The target is a heavy-metal-associated domain-containing protein from Betaproteobacteria.

Target sequence: MEHRINIQGMSCGGCTAAVERTIVAVQGVEKVAVSLADQAAQVVFDPAVTTLATIEAAIEAAGYDVVR

Starting antibody Fv, with each chain numbered sequentially: VH: EVQLVESGPALVKPTQTLTLTCSFSGFSLDTGEDDVSWIRQPPGKALEWLALIGPDDSDDYITYSSSLKTRLTISKDTSKSQVVLTMTNMDPVDTATYYCARTPLGYYLSYLAFDLWGRGTLVTVSS VL: QPVLTQPPSASGTPGQRVTISCSGSSSNIGIFYVSWYQQVPGTAPKLLIYGNNNRPSGVPDRFSGSKSATSASLAISGLQSEDEADYYCAAPDLSLGFGYVFGGGTKLTVL

In silico complex, binder last:
């Protein structure tokens, strides 16, 4: 399953590295591409293992705002 | 071949600053895909994660254990293939074996597990 | 004090199946991959299981991992005397910012 997550508060490369590490650690995530320019992450995950809501909650717990 | 080797003093007096060096080969922290962490283990006790440094687009990515962050500084010197941990105000309770370990960022390889460890260096803090 | 809770000891006889539990929370095991480490006394830890249930090259298939909700389990089937070691679980944790937490360790004795 592929989904784009819009993320407010990514201001620099360090923010993208933090978001990328956070998402890749979520069980069921298969691919992550984080773009500072797009203020977004493109995520591929197994919906039998995790949910979009779980991934979004991890991003928010790391200190970034998910925009829906 | 990928290796990590810790070095530093075997004995430190209370209040002194500890400096530990992790020397590595076979990967790069600037453009590579690996993070390096420091982890310690007091004699007969559990492992405790201390700090992490890894690649970032424009800067180093760094995180610290929340309980120890005021005492810790981690840095890298890529020209020497080294990561350095500094811990201030050492106390006898900080006596431990200190390990450096890596987490590969290649998402499919280890899912951020510590897949390679140095052999550790024992640091004794004695008054 | 460890954020992840393991029994402090476990035991079994050769050939038995032994399990070691690791109890965490929604800020760690509940959302993140779990890894397991074997530590023979006097040596550095060695990665045993990653991504909840994957074995790195060189780890026997009698070692397996599983996870349910906020808990993880390491299973050792066909227990052998060389399996006598300390075992640690670990996971990322976001309760105080991104970092890693370890279990308190389980000393496995082979009787």
């Amino acid at each position: 399953m592929e989904h784009r997550i819009n993320i407010q508060g990514m201001s620099c490369g360090g923010c993208t590295a933090a978001v990328e590490r956070t998402i890749v650690a979520v069980q069921g995530v298969e691919k992550v591409a984080v773009s500072l320019a797009d203020q977004a992450a493109q995520v591929v995950f197994d919906p039998a293992v995790t949910t979009l809501a779980t991934i979004e909650a991890a991003i928010e717990a790391a200190g970034y705002d998910v925009v829906r | 071949e990928v290796q990590l080797v810790e070095s530093g003093p075997a004995l430190v007096k209370p209040t002194q600053t500890l400096t530990l060096t992790c020397s590595f080969s076979g990967f790069s922290l600037d453009t590579g895909e690996d993070d390096v962490s420091w982890i310690r283990q007091p004699p007969g006790k559990a492992l405790e994660w201390l700090a992490l440094i890894g690649p970032d687009d424009s800067d180093d990515y760094i995180t610290y254990s929340s309980s120890l962050k005021t005492r810790l500084t981690i840095s890298k010197d890529t020209s020497k293939s080294q990561v350095v941990l500094t811990m201030t105000n050492m106390d006898p309770v900080d006596t431990a074996t200190y390990y450096c370990a890596r987490t590969p960022l290649g998402y499919y390889l280890s899912y951020l597990a510590f897949d390679l460890w140095g052999r550790g260096t024992l640091v004794t803090v004695s008054s | 004090q460890p954020v992840l809770t393991q029994p402090p000891s476990a035991s079994g006889t050769p050939g038995q199946r032994v399990t070691i539990s690791c109890s965490g929370s929604s800020s760690n095991i509940g959302i993140f991959y779990v890894s397991w480490y074997q530590q023979v006394p006097g040596t550095a830890p060695k990665l045993l299981i990653y991504g909840n249930n994957n074995r790195p090259s060189g780890v026997p298939d009698r070692f397996s991992g599983s996870k349910s909700a906020t808990s993880a389990s390491l299973a050792i089937s066909g227990l052998q005397s060389e399996d006598e070691a300390d075992y640690y679980c670990a996971a990322p944790d976001l309760s105080l910012g991104f970092g890693y937490v370890f279990g308190g360790g389980t000393k496995l004795t082979v009787l």

All structures and binding outcomes here are computed from models of the complex, and none is measured.

## Variant 1

Heavy L105->K, light Y33->T and light F98->Y are introduced into the starting design, the first template. Heavy L105 grazes target R21, and light F98 rests on target R21 and T22. Light Y33, in CDR-L1, lies against target A25, V26 and Q27 and hydrogen-bonds to the backbone of A25 and G28.

For predicted binding, the combination is severely detrimental, and the template is kept. No reliable pose emerges. Losing the well-connected light Y33 ring or placing lysine near target R21 could be responsible, but the effects cannot be separated.

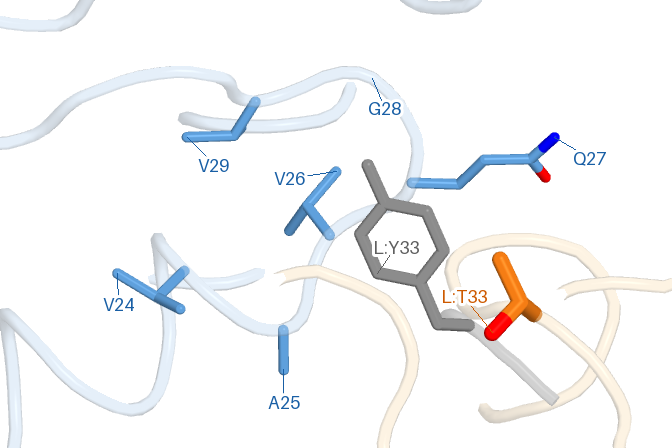
Light Y33->T beside target V24 to V29, with the old side chain gray, the new one orange and target residues blue. Here and below, any dashes link polar atoms that lie close in one sampled model; the discussion ignores those that don't recur across predictions.

## Variant 2

The mutations are heavy D56->I, heavy Y108->S and light F98->Y. Heavy D56 hydrogen-bonds to the target G14 backbone, heavy Y108 to the target E30 backbone while touching K31, and light F98 contacts target R21 and T22.

The variant's modelled grip is about as tight as before, so the template stays. Both new heavy residues lack stable contacts, heavy P55 loses its backbone bond to target R21, and light Y98 moves to target A61 and A62. The lost bonds appear dispensable, unless the new packing compensates.

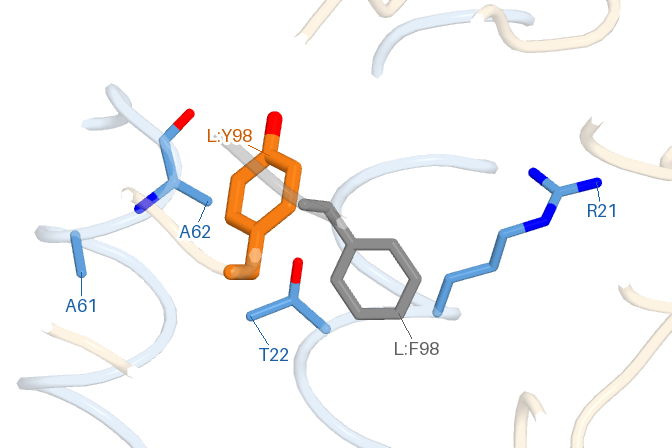
Light F98->Y with target R21, T22, A61 and A62.

## Variant 3

This variant combines heavy D57->Q, heavy Y61->W and light P92->Y. Heavy Y61, in CDR-H2, covers target A17, A18 and R21 along one helix. Heavy D57 only brushes target G13 and T16, and light P92 brushes target A25.

With these mutations, predicted binding holds steady, and none is adopted. Heavy W61 covers the same residues, suggesting that either aromatic ring suits this surface. Heavy Q57 remains marginal, and light Y92 settles against target A25 without evident gain.

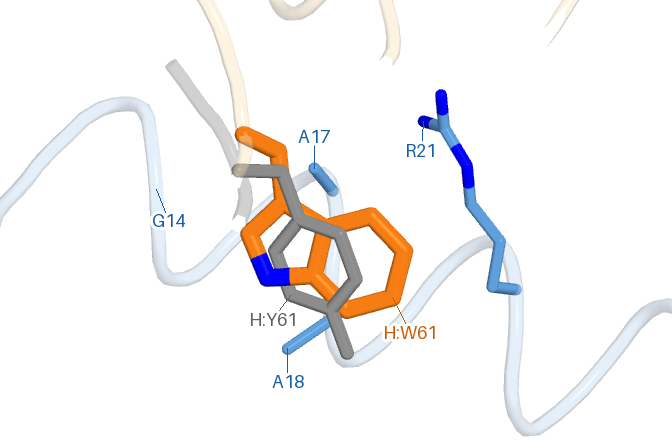
Heavy Y61->W with target G14, A17, A18 and R21.

## Variant 4

Light I31->V shortens a CDR-L1 side chain that touches target T54 while its backbone pairs with that of target Q27.

No appreciable effect on affinity is expected, and the template is retained. Valine keeps both interactions and adds target V26, while heavy L112 loses target V24. The similar branched shapes probably make the exchange easy.

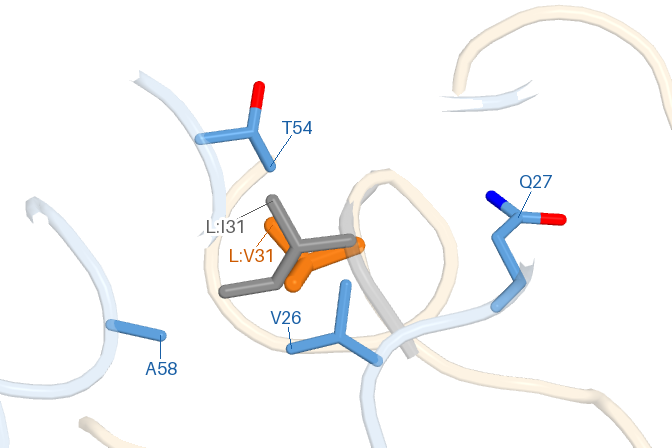
Light I31->V with target V26, Q27, T54 and A58.

## Variant 5

Heavy D35->N neutralizes the CDR-H1 carboxylate that forms a salt bridge with target R21.

Following this mutation, predicted binding is reduced, and the aspartate stays. Asparagine still hydrogen-bonds to target R21, but the pose shifts, heavy P55 loses its bond to that arginine and heavy L112 leaves target V24. Since the side chains are nearly equal in size, the charge is probably what matters.

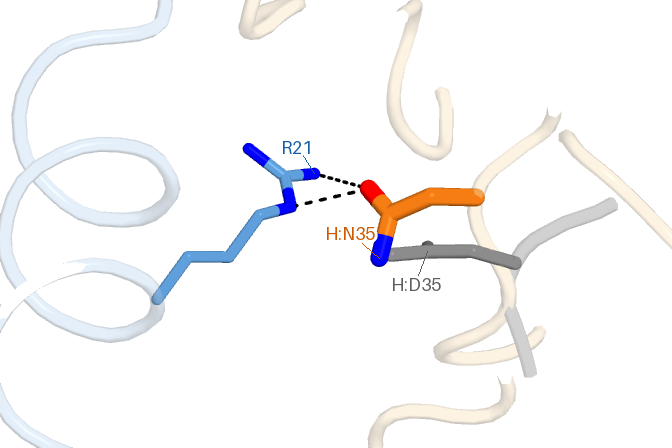
Heavy D35->N with target R21.

## Variant 6

Light F32->K replaces a CDR-L1 ring lying on target A25 and V26, where the helix runs into a loop.

For modelled binding, the mutation is strongly detrimental and is discarded. The complex has no dependable pose. A flexible, charged chain is probably a poor substitute for a broad, rigid ring on this nonpolar patch.

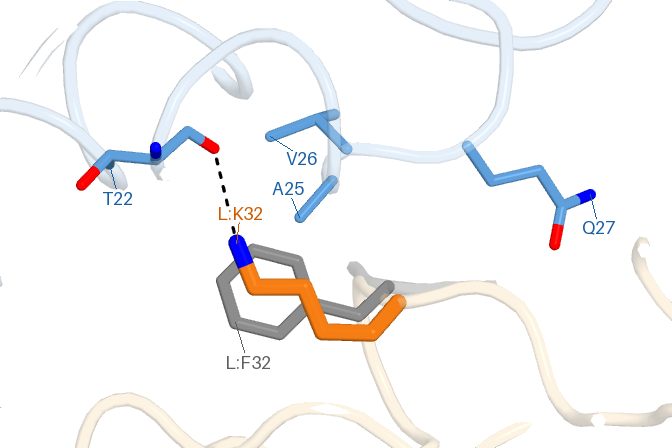
Light F32->K with target T22, A25, V26 and Q27.

## Variant 7

Heavy P55->I and D56->Y accompany light L94->P and F98->R. Heavy P55 bonds through its backbone to target R21, and heavy D56 bonds to the target G14 backbone. In CDR-L3, light L94 contacts target A58 and A61, and light F98 contacts target R21 and T22.

The variant's predicted grip is looser than before, and the template stands. Heavy I55 keeps the backbone bond, and heavy Y56 spreads over target G13, T16, A17 and E20. However, light P94 reaches only target A62, light R98 finds no lasting partner, and light G30 loses its bond to target Q27. Poorer CDR-L3 packing, or repulsion from target R21, may outweigh the gains.

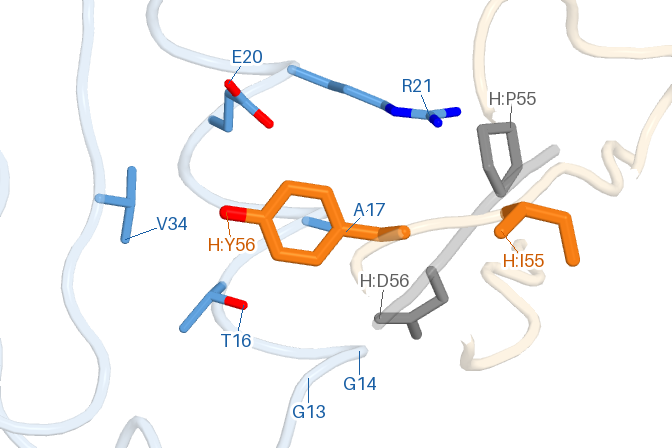
Heavy D56->Y and P55->I with target G13, G14, T16, A17, E20 and R21.

## Variant 8

Light F98->L exchanges the ring touching target R21 and T22 for a smaller aliphatic group.

When it is introduced, computed binding is essentially unchanged, as is the template. Leucine retains only target T22, so the ring's packing against the arginine seems to contribute little.

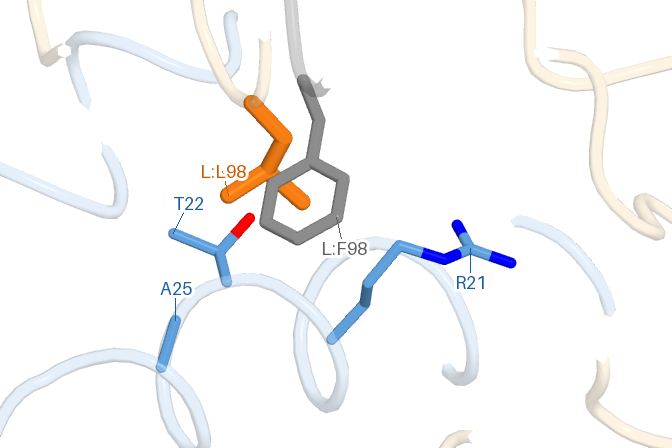
Light F98->L with target R21, T22 and A25.

## Variant 9

Heavy Y61->P removes the ring covering target A17, A18 and R21.

The expected effect on affinity is detrimental, and tyrosine is kept. Proline only skims the helix. Heavy L52 gains contact with target R21, but heavy P55 and light G30 lose their backbone bonds to the target. Given that tryptophan is tolerated, a broad side chain seems useful here, although proline may also distort the loop.

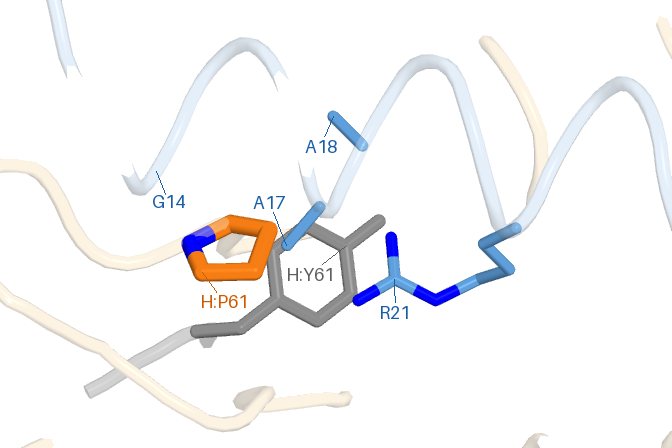
Heavy Y61->P with target G14, A17, A18 and R21.

## Variant 10

Heavy Y107->F deletes the hydroxyl of a CDR-H3 tyrosine that hydrogen-bonds to target E20.

Following the mutation, predicted binding is about the same, and the template remains. Phenylalanine makes no persistent contact. The bond evidently adds little, perhaps because water can satisfy the same groups.

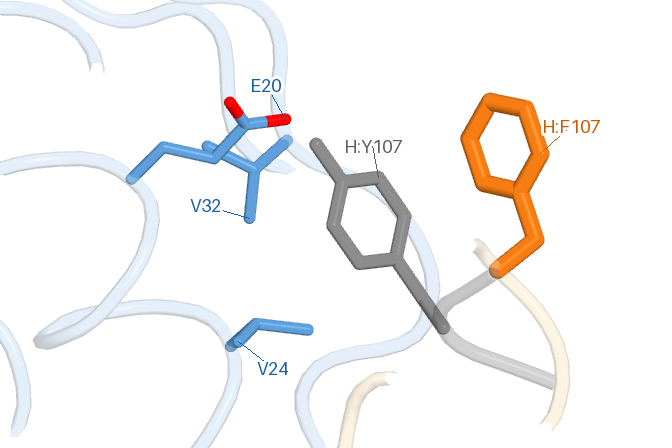
Heavy Y107->F with target E20, V24 and V32.

## Variant 11

Heavy D35->E is combined with heavy L109->N and light G30->N. Heavy D35 forms the salt bridge with target R21, heavy L109 has no regular partner, and light G30 bonds through its backbone to target Q27.

For predicted binding, the set is beneficial, and it becomes the template. Heavy E35 keeps the salt bridge and also packs against target R21, heavy N109 grazes target V24, and light N30 disengages. The pose shifts, and light Y100 gains a hydrogen bond to target R21. Backbone bonds from heavy P55 to target R21 and light Y33 to target A25 disappear, as does heavy L112's contact with target V24. Glutamate's longer reach with the same charge is a plausible cause, though it is not tested alone.

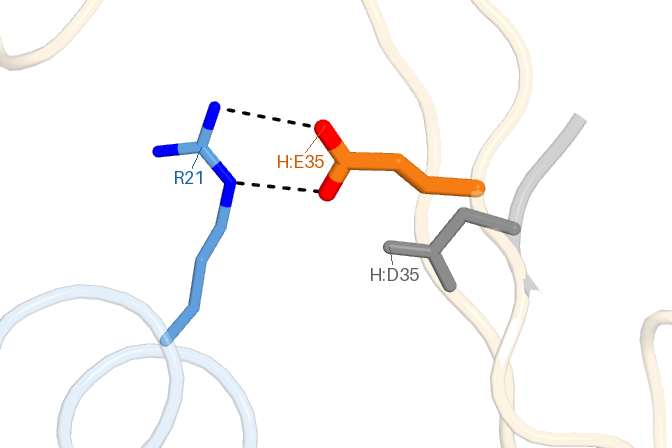
Heavy D35->E with target R21.

## Variant 12

Light I31->V is made in the new template, where the isoleucine touches target V26 and T54 and pairs with the target Q27 backbone.

The variant's modelled grip is tighter than before, and valine is carried forward. The contacts are unchanged and do not explain the gain. As this mutation is neutral in variant 4, its value apparently depends on the surrounding sequence or pose.

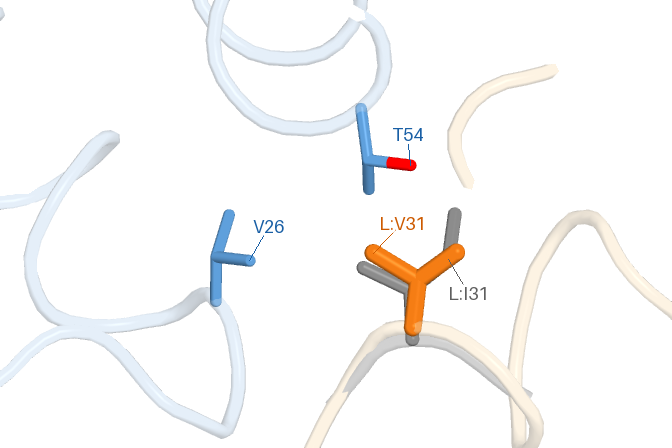
Light I31->V with target V26 and T54.

## Variant 13

The mutations are heavy S58->N, heavy L112->E, light N52->Q and light Y100->W. Heavy S58 brushes target C12 and G14, and heavy L112 rests on target R21 and A25. Light N52 and Y100 hydrogen-bond to target Q27 and R21, respectively.

With these in the template, predicted binding declines, so all are dropped. Heavy E112 touches only target A25, forming no salt bridge, and the other new residues lose contact. Light N30 and Y33 gain bonds to target Q27 and G28. A carboxylate at a nonpolar contact and the lost hydrogen bonds could each contribute.

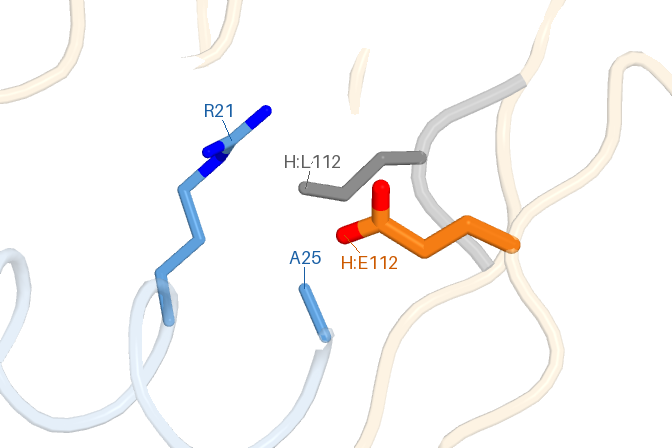
Heavy L112->E with target R21 and A25.

## Variant 14

Light F98->V shrinks a residue that now contacts target R21, T22, A25 and A61, spanning both helices.

The expected effect on affinity is beneficial, and valine joins the template. The ring's packing gives way to a hydrogen bond from the light V98 backbone to target R21. A compact side chain may let the main chain approach the arginine, something not seen with leucine in the earlier template.

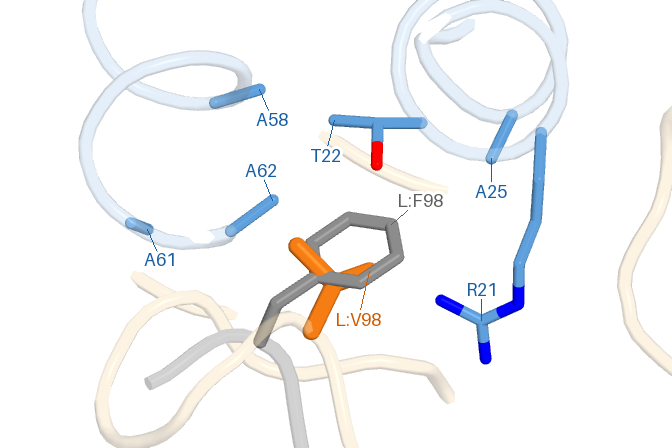
Light F98->V with target R21, T22, A25, A58, A61 and A62.

## Variant 15

Light F32->L substitutes an aliphatic side chain for the ring on target A25 and V26.

Following this mutation, predicted binding is sharply reduced, and phenylalanine is retained. Leucine touches the same residues, light L32 and I29 gain backbone bonds to target Q27, and light V98 reaches target A62, while light V31 loses target V26. These contacts do not account for so large a drop. Together with the lysine result, it suggests that the ring's shape matters beyond hydrophobicity, possibly by organizing CDR-L1.

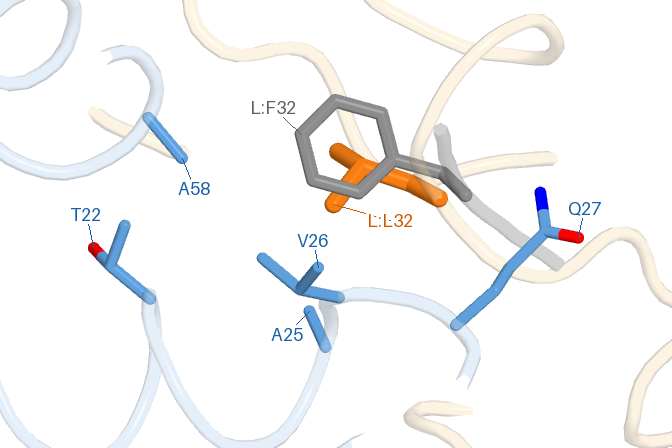
Light F32->L with target T22, A25, V26, Q27 and A58.

## Variant 16

Heavy D56->G, D60->R and Y107->E are combined with light Y100->S. Heavy D56 contacts target G14 and bonds to its backbone, while heavy D60 has no stable partner. Heavy Y107 now bonds to the target V32 backbone, and light Y100 grazes target R21.

For computed binding, the combination is beneficial and becomes the template. Heavy R60, in CDR-H2, hydrogen-bonds to the backbone of target G9 and G63 and lies against C15 and Y64. The other new residues make no lasting contact, and heavy Y61 loses a hydrogen bond to target R21. Arginine's length and multiple donors suit these two target loops, making it the likeliest contributor, although it is not isolated.

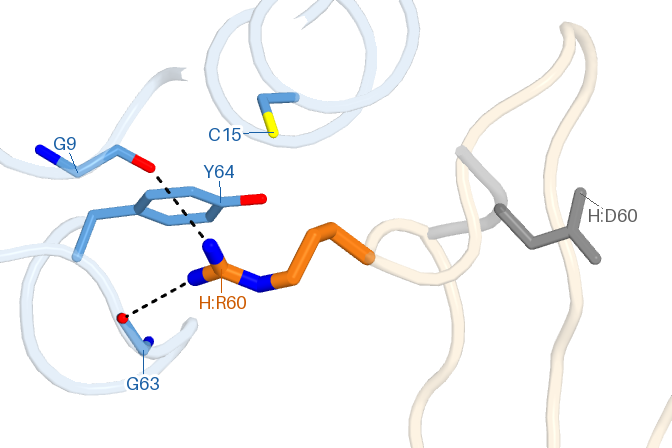
Heavy D60->R with target G9, C15, G63 and Y64, the old binder superimposed on the new pose.

## Variant 17

Light V31->T adds polarity to the residue touching target V26 and T54 and pairing with the Q27 backbone.

The variant's predicted grip is no tighter or looser than before, and valine stays. Threonine preserves these interactions, suggesting that a branched shape matters more here than strict hydrophobicity.

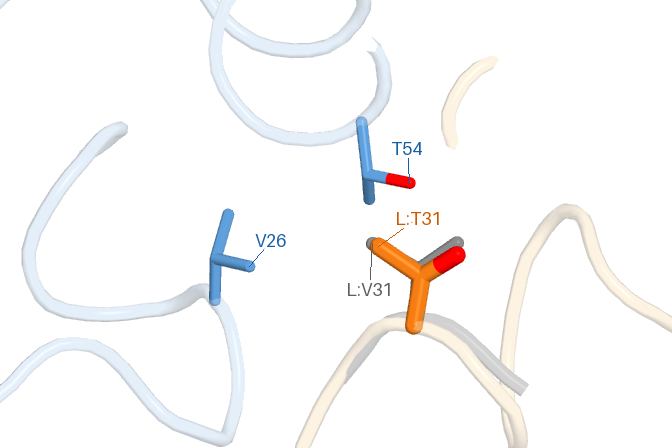
Light V31->T with target V26 and T54.

## Variant 18

Heavy R60->D, N109->Y and L112->G accompany light V31->I. Heavy R60 links target G9, C15, G63 and Y64, heavy N109 grazes target V24, and heavy L112 covers target R21 and A25. Light V31 contacts target V26, Q27 and T54.

When these are introduced, modelled binding declines, and the template is kept. Heavy D60 touches target C12, G14 and C15 but cannot donate arginine's hydrogen bonds. Heavy G112 hardly reaches target R21, heavy Y109 is unengaged, and light I31 keeps the existing contacts. Heavy Y111 gains target V24, while heavy S58 loses target G14. Removing the arginine and leucine probably contributes, but no single cause is established.

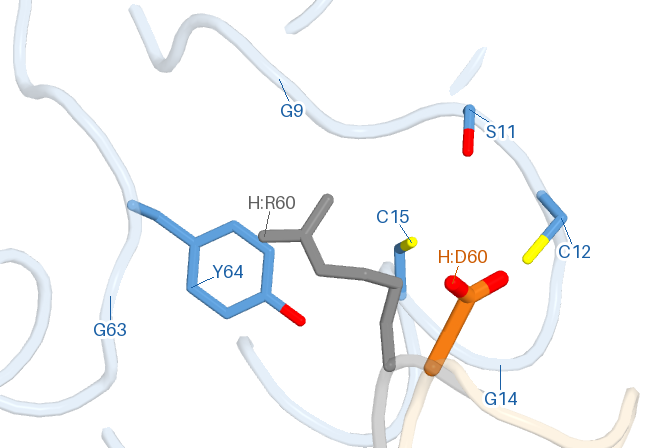
Heavy R60->D with target G9, C12, G14, C15, G63 and Y64.

## Final design and target preferences

Variant 16 is the best overall, with a confidently modelled interface and far better predicted binding than the start. It carries heavy D35->E, D56->G, D60->R, Y107->E and L109->N, and light G30->N, I31->V, F98->V and Y100->S.

Final sequence: VH: EVQLVESGPALVKPTQTLTLTCSFSGFSLDTGEDEVSWIRQPPGKALEWLALIGPGDSDRYITYSSSLKTRLTISKDTSKSQVVLTMTNMDPVDTATYYCARTPLGEYNSYLAFDLWGRGTLVTVSS VL: QPVLTQPPSASGTPGQRVTISCSGSSSNINVFYVSWYQQVPGTAPKLLIYGNNNRPSGVPDRFSGSKSATSASLAISGLQSEDEADYYCAAPDLSLGVGSVFGGGTKLTVL

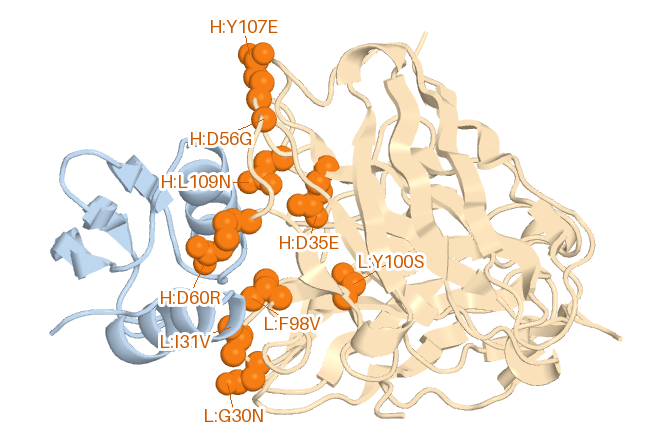
The final complex, with the target pale blue, the binder pale orange and side chains that differ from the start as orange spheres.

The predictions favor surrounding target R21 with an acidic residue at heavy 35, an aromatic ring at heavy 61 and a compact valine at light 98 whose backbone accepts a hydrogen bond. Leucines at heavy 105 and 112 complete this site, and arginine at heavy 60 reaches the target G9 and G63 backbones, though evidence for these three comes only from combined mutations.

Around target A25 to Q27, the models favor phenylalanine at light 32 and valine or threonine at light 31. The best design also retains light Y33 there, light N52 and K67 as hydrogen-bond partners for target Q27, and light L94 on target A58 and A61. The hydrogen bonds from heavy 56 and 107 appear expendable. The predictions chiefly argue against neutralizing heavy 35, placing proline at heavy 61, and replacing the light F32 ring with either lysine or leucine.